An antibody Fv against a helical face of a RidA family protein

The surface covered by the binder, on a RidA family protein from Pseudomonadota, was made of helices and their adjoining loops, with acidic and basic side chains lying among small and polar ones. Every structure and outcome described here was computed, and none was measured.

Target sequence: MSTVVRGGDFLFVRGLTAVDPQSGERVRGTTASETRQILTHLKQLLEAAGSSLERVVKVNVWLHSMLEAPNMNEVYARFFSDPPPARTVCGARLPDGVKVIIECTALA

Starting Fv: VH: QVQLQESGPGLVAPSQSLSITCTVSGFSLTSAFINWVRQPPGKGLEWLGMIGNDGYTSYNSALKSRLSISKDNSKSQVFLKMNSLHTDDTARYYCARFPTRPKSYWGQGTTVTVSS VL: DIVLTQSPASLSASVGETVTITCRASGNVDDMLAWYQQKQGKSPQLLVYYADNLADGVPSRFSGSGSGTQYSLKINSLQPDDFGSYYCQHDGDGPKTFGGGTKLEIK

This is the structural model for those sequences.
């Protein structure tokens, strides 16, 4: 499965979870720590592809519980400045132990 | 050019209520989390609570029953209210924007003395 | 709420020395830990975020480390401007509690 795919003027980043980038093992943390790790990894992926967080135009966030949205949002706001990208946040049944999944579309 | 400034009453009698206003500039409250922190004279920092970009509030568990945080996005103002003041509530009160990037922004703080 | 215990509460040191301040959390904070410096009469300033990332403008003689419940701030080659108070803060899920502080004084 590709992590980043270019289509026209856009980069499409697959749903990311908090994982150790060396082992590929899932990092089991709090909602805040998973959000931080995912968005730190997203920043690195975009920069490696010649883009940046400032070039993100759409974000989709899936939470294991919408009750956790405030904990995710507090960390999320640290990574995206004014104006933020368009965003959807939903609750969903996520893989075992995962609290947060984030995907995005960015300008290439 | 990000700035935060607290404005408070200075001196307040015990059992009364405290109201402090944080006025912000250089960013929109619809994109930020604002925190309230106090520091009694000669003592450490104590987190009081926060208000999120969407209006979500969270409070220090020990103080929750006496605290209320609200905001007016159009006026760029955040409000702290604390009821049932004690002399132990004497402190310097700060509003702060914790890091959205590798910086934090704090107001200068305003001193509130609770004394009869 | 997470309780943060800082050690030592106060510390005397000379210019040029290396010091370490510790912060122990009552539960796992998953590197959602920050360090602040506060000079007398001034607002706190961020030094370190996410346990080990230096804030903008912070000299490289400062470093953060740790994981889980145990964290440290190390200051190499103390300068006159480094004397003041230092606080750790949990900035993860729930209340953003501070440690009790460490006062660093010139010997």

Binder residues carry H: or L: for the heavy or light chain and are numbered sequentially along each; target residues have no prefix. Each mutant was made from, and compared with, the best design so far, called the incumbent.

The swap L:p.Asp30Tyr replaced a CDR-L1 aspartate that hydrogen-bonded to Ser33 and the Thr30 backbone. With it, the predicted hold on the target tightened, and the mutant became the incumbent. The tyrosine lay against Arg28, Gly29 and Thr30 while its backbone bonded to Arg36, suggesting that covering this loop was worth more than the aspartate's bonds.

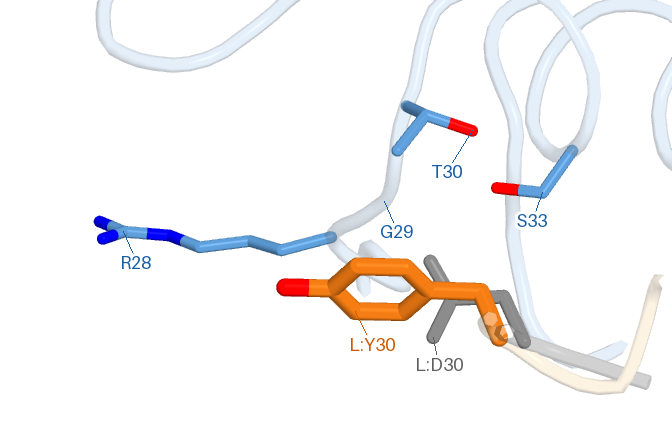
L:p.Asp30Tyr, with the old side chain gray, the new one orange, and target residues Arg28, Gly29, Thr30 and Ser33 blue. The close-ups each come from a single predicted structure, whose polar contacts are dashed; the description keeps to bonds found in a majority of the models.

In L:p.Tyr50Arg/L:p.Gly92Tyr, the original tyrosine rested on Arg36 and hydrogen-bonded to Arg78, while the glycine grazed Ala32 and Glu74. This form was predicted to grip far less tightly and was discarded. It could not be placed reliably on the target. Repulsion between arginines or crowding at L:92 may have been responsible.

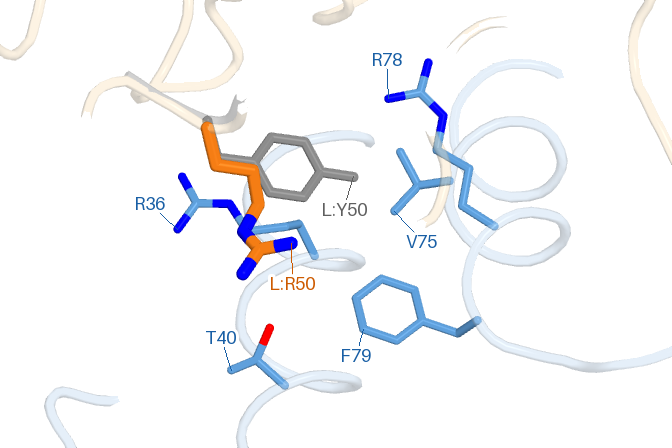
L:p.Tyr50Arg laid onto the earlier pose, near Arg36, Arg78 and Phe79.

The mutant H:p.Arg101Lys/L:p.Gly94Ala altered an arginine that paired with Glu54 and hydrogen-bonded to Ser81, and a glycine whose backbone bonded to Asn71. After these swaps, the binder was expected to bind tighter, and both were kept. The Glu54 salt bridge and Asn71 bond persisted, the Ser81 bond went, and L:Tyr30 gained contact with Ser33. Alanine may have steadied CDR-L3, though neither swap was tested alone here.

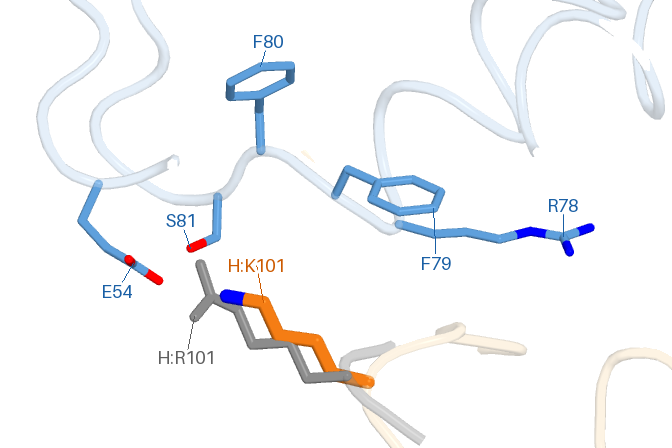
H:p.Arg101Lys near Glu54, Phe79 and Ser81.

In H:p.Tyr56Asn/H:p.Pro99Gln/H:p.Thr100Ala, the tyrosine had rested on Pro70, the proline had brushed Arg78, and the threonine had packed against it. The modelled hold tightened, and all three swaps were carried forward. H:Asn56 still met Pro70, and H:Gln99 took over the packing on Arg78 as H:Ala100 lost steady contact. That exchange did not single out a cause.

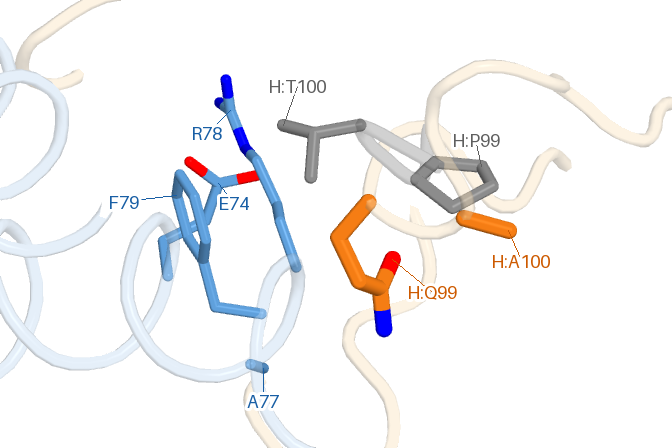
H:p.Pro99Gln/H:p.Thr100Ala near Glu74, Ala77 and Arg78.

The swap H:p.Phe33Glu replaced a CDR-H1 ring lying across Asn73, Glu74 and Ala77. This form was computed to grip far less tightly and was dropped. No dependable binding pose emerged. Glutamate probably gave up the ring's broad contact with the helix while bringing a negative charge beside Glu74.

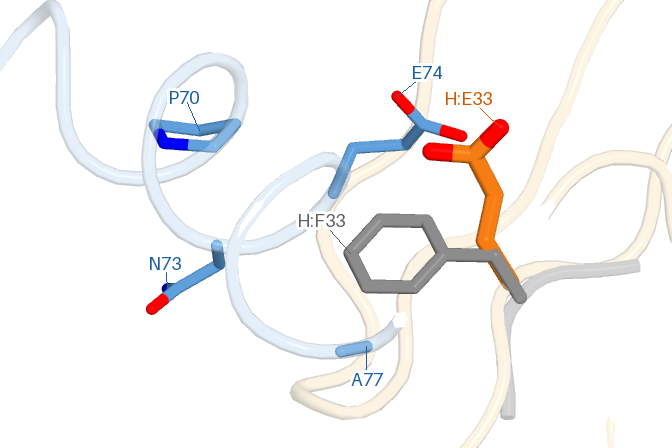
H:p.Phe33Glu laid onto the earlier pose, near Asn73, Glu74 and Ala77.

In L:p.Tyr30Phe/L:p.Asp93Tyr/L:p.Lys96His, the tyrosine had covered Gly29, Thr30 and Ser33, the aspartate had touched Thr30 and Asn71 and bonded to the Ala32 backbone, and the lysine had paired with Glu74. Afterwards, the binder was expected to bind far more loosely, and the incumbent stood. L:Phe30 preserved the tyrosine's contacts. However, L:Tyr93 lost the Ala32 bond, L:His96 made a hydrogen bond in place of the salt bridge, and L:Ala94 lost its bond to Asn71, so the CDR-L3 swaps seemed the likelier cause.

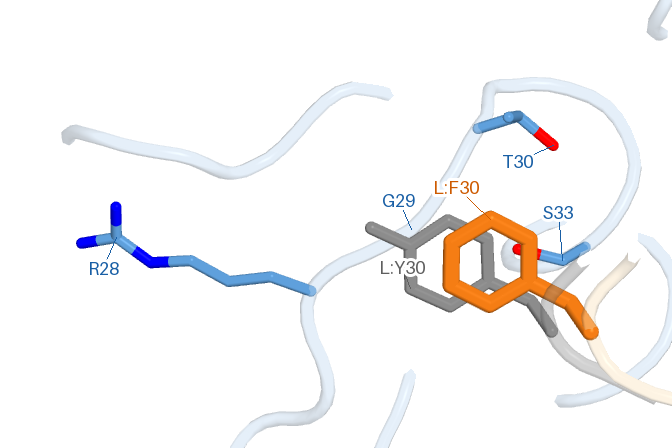
L:p.Tyr30Phe near Gly29, Thr30 and Ser33.

The mutant H:p.Asp54Thr/H:p.Gln99Tyr changed an aspartate that scarcely reached Asn73 and the glutamine lying on Arg78. The predicted hold was essentially unchanged, and neither swap was kept. Threonine made no lasting contact and tyrosine also rested on Arg78, so the larger side chain apparently added little.

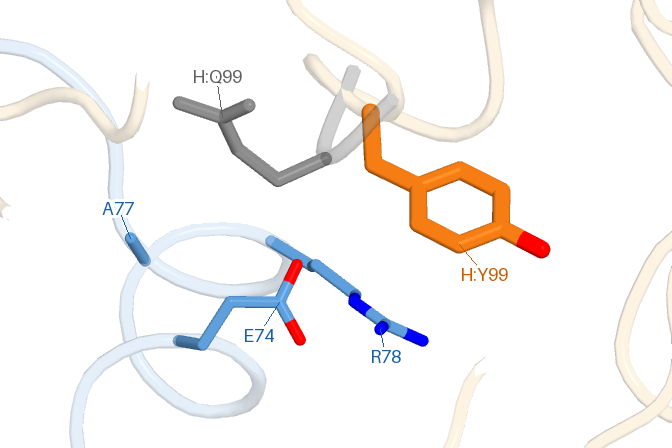
H:p.Gln99Tyr near Glu74, Ala77 and Arg78.

In H:p.Asp54Pro/H:p.Pro102Gly, the same aspartate was replaced along with a CDR-H3 proline that had no stable target contact. This form was predicted to grip more tightly and became the incumbent. Neither new residue engaged the target steadily, but H:Asn56 gained a hydrogen bond to Asn73, H:Lys101 bonded to Ser81, and H:Ala100 replaced H:Gln99 against Arg78. Proline restricts a backbone and glycine frees it, so the benefit may have come through loop shape.

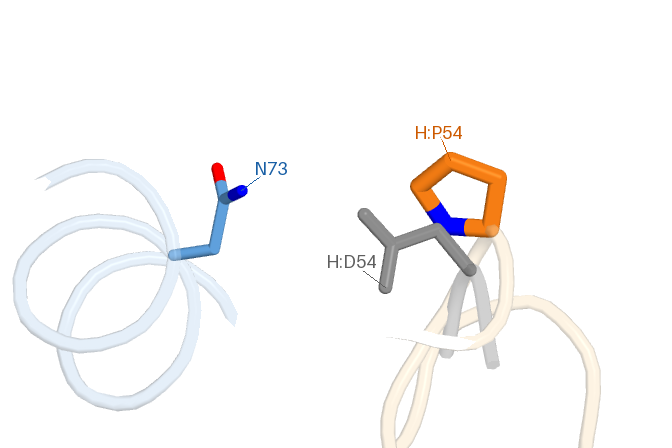
H:p.Asp54Pro near Asn73.

The mutant H:p.Asn56Leu/H:p.Arg97Tyr altered the asparagine contacting Pro70 and Asn73, and an arginine that skimmed Ala77. After these swaps, the binder was expected to bind more loosely, and they were set aside. Leucine kept the Pro70 contact without the Asn73 bond, and tyrosine found no steady partner. Either the missing bond or a change in CDR-H3 shape could have contributed.

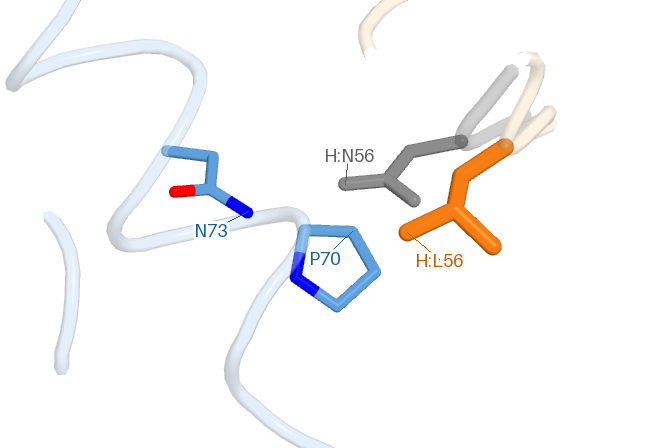
H:p.Asn56Leu near Pro70 and Asn73.

In H:p.Asn56Tyr/L:p.Ala94Ser, that asparagine was exchanged together with the alanine whose backbone bonded to Asn71. The computed hold stayed about the same, and the incumbent remained. Serine kept the backbone bond, while tyrosine met Pro70 without bonding to Asn73. That bond therefore looked dispensable, which shifted suspicion for the preceding result toward H:p.Arg97Tyr.

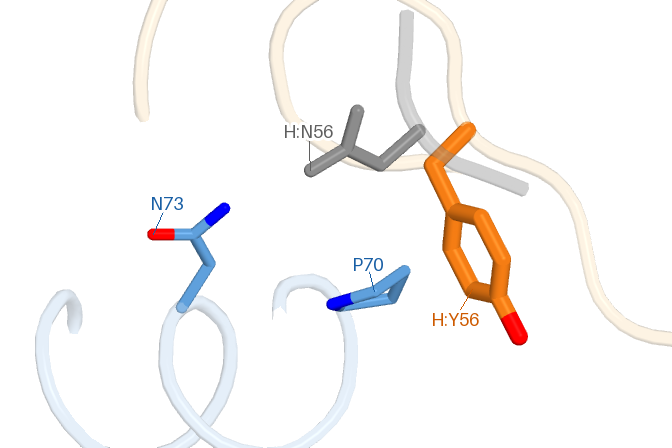
H:p.Asn56Tyr near Pro70 and Asn73.

The mutant H:p.Ala100Ile/L:p.Met32Pro/L:p.Asp93Phe changed the alanine on Arg78, a methionine spanning Ala32, Ser33 and Arg36, and the aspartate bonded to the Ala32 backbone. This form was modelled as gripping far less tightly and was rejected. Isoleucine still met Arg78, but proline only grazed Arg36, phenylalanine had no steady contact, and the bonds to Asn71 and Asn73 disappeared. These losses apparently outweighed a new salt bridge from L:Asp31 to Arg36.

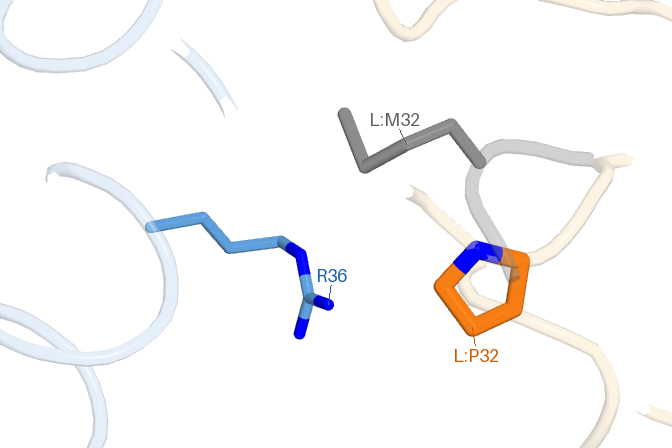
L:p.Met32Pro near Arg36, with the old binder laid onto the new pose.

The swap H:p.Ser31Asn replaced a CDR-H1 serine that touched and hydrogen-bonded to Asp82. After it, the binder was expected to bind much as before, and it was not retained. Asparagine only brushed Ala77, Asp82 and Pro84, suggesting that the serine's bond contributed little.

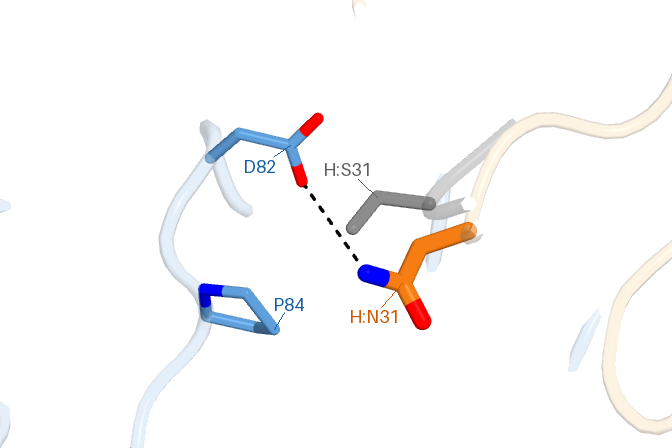
H:p.Ser31Asn near Asp82 and Pro84.

In L:p.Asp91Gln/L:p.Asp93Asn, the first aspartate had formed a salt bridge with Arg78, and the second had bonded to Ala32 while lying near the similarly charged Glu68. With both made neutral, the predicted hold loosened, and the incumbent stood. L:Asn93 kept the existing contacts and added a hydrogen bond to Glu68, whereas L:Gln91 retained only its backbone bond to Arg78. The lost salt bridge was the likeliest cost.

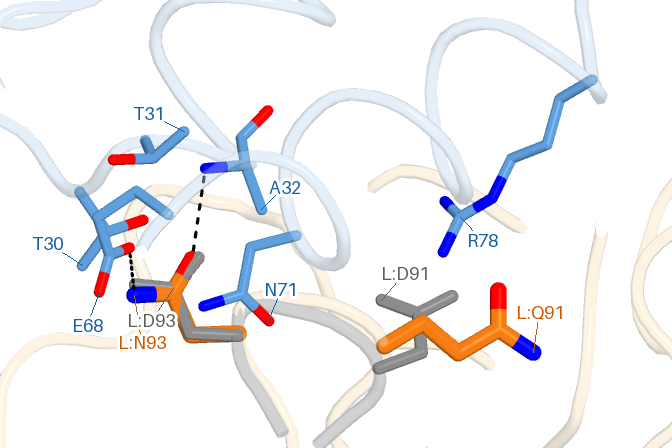
L:p.Asp91Gln/L:p.Asp93Asn near Ala32, Glu68, Asn71 and Arg78.

The mutant H:p.Phe33Trp/L:p.Gly92Val enlarged the ring on Asn73, Glu74 and Ala77, and the glycine that just reached Ala32. This form was predicted to grip far less tightly and was discarded. Tryptophan lay on Pro70 and Glu74, valine met Thr30, and Arg78 lost both its packing with H:Ala100 and its bond to the L:Asp91 backbone. Added bulk at either site may have displaced the binder.

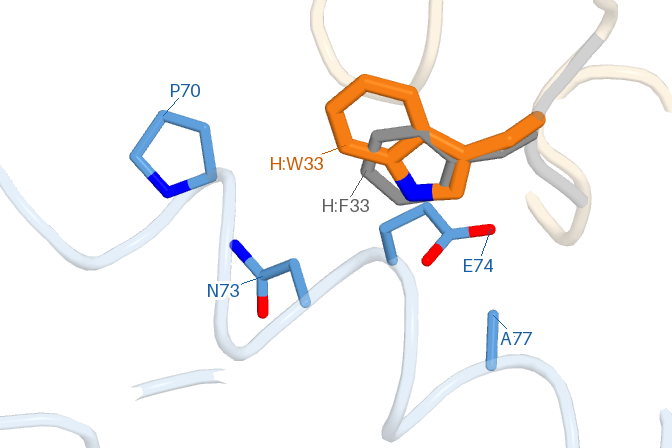
H:p.Phe33Trp near Pro70, Asn73, Glu74 and Ala77.

The swap L:p.Tyr50Trp replaced the CDR-L2 tyrosine that rested on Arg36 and bonded to Arg78. After it, the binder was expected to bind about as before, so tyrosine stayed. Tryptophan lay against Arg36 and Phe79, and this packing perhaps offset the hydrogen bonds to Arg78 lost here and at L:Asp91.

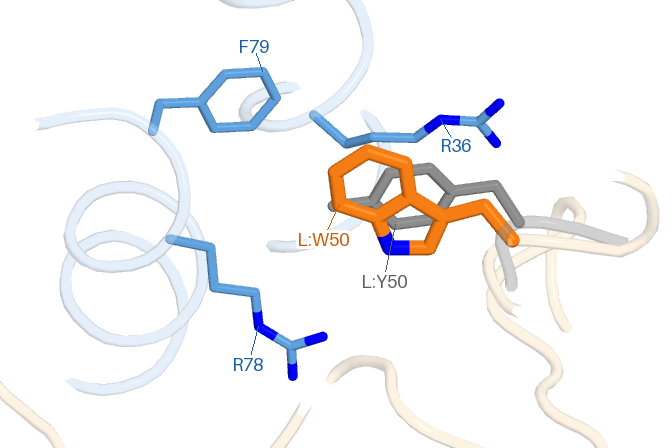
L:p.Tyr50Trp near Arg36, Arg78 and Phe79.

The swap H:p.Lys101Arg replaced a lysine that paired with Glu54, touched Phe79 and bonded to Ser81. With it, the modelled hold was about the same, and lysine remained. Arginine bonded to the Arg78 backbone and rested on Ser81, without the salt bridge. Either basic residue seemed to serve, hinting that the earlier gain owed more to L:p.Gly94Ala, although the background had since changed.

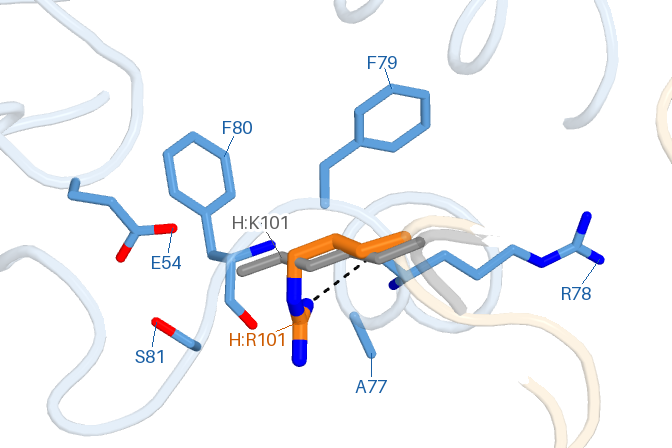
H:p.Lys101Arg near Glu54, Arg78, Phe79 and Ser81.

The best design overall was the incumbent established by H:p.Asp54Pro/H:p.Pro102Gly, which also carried L:p.Asp30Tyr, H:p.Arg101Lys/L:p.Gly94Ala and H:p.Tyr56Asn/H:p.Pro99Gln/H:p.Thr100Ala. Its interface was modelled with confidence, and its predicted binding was far better than at the start.

Final Fv: VH: QVQLQESGPGLVAPSQSLSITCTVSGFSLTSAFINWVRQPPGKGLEWLGMIGNPGNTSYNSALKSRLSISKDNSKSQVFLKMNSLHTDDTARYYCARFQAKGKSYWGQGTTVTVSS VL: DIVLTQSPASLSASVGETVTITCRASGNVYDMLAWYQQKQGKSPQLLVYYADNLADGVPSRFSGSGSGTQYSLKINSLQPDDFGSYYCQHDGDAPKTFGGGTKLEIK

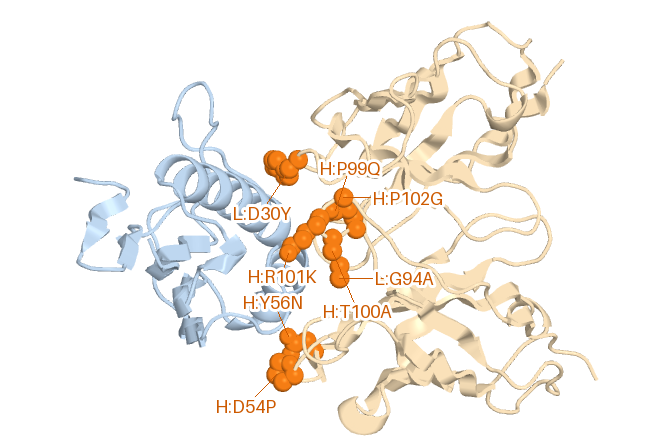
The final complex, with the target pale blue, the binder pale orange, and side chains that differ from the start as orange spheres.

Against this target, the predictions favored broad side chains over the helices and neighboring loop: phenylalanine at H:33 across Asn73, Glu74 and Ala77, tyrosine at L:30 over Gly29 and Thr30, and tyrosine or tryptophan at L:50 on Arg36. With less certainty, because the swaps came in groups, they favored methionine at L:32, an acid at L:91 facing Arg78, lysine at L:96 facing Glu74, and a compact hydrogen-bond acceptor at L:93 for the Ala32 backbone. Alanine or serine suited L:94, either lysine or arginine suited H:101, and proline at H:54 with glycine at H:102 helped without steady contact, while H:31, H:56 and H:99 allowed some variation. The predictions argued against an acid at H:33, and against combinations that enlarged that ring, added bulk at L:92 or L:93, neutralized L:91, or placed proline at L:32, arginine at L:50 or tyrosine at H:97.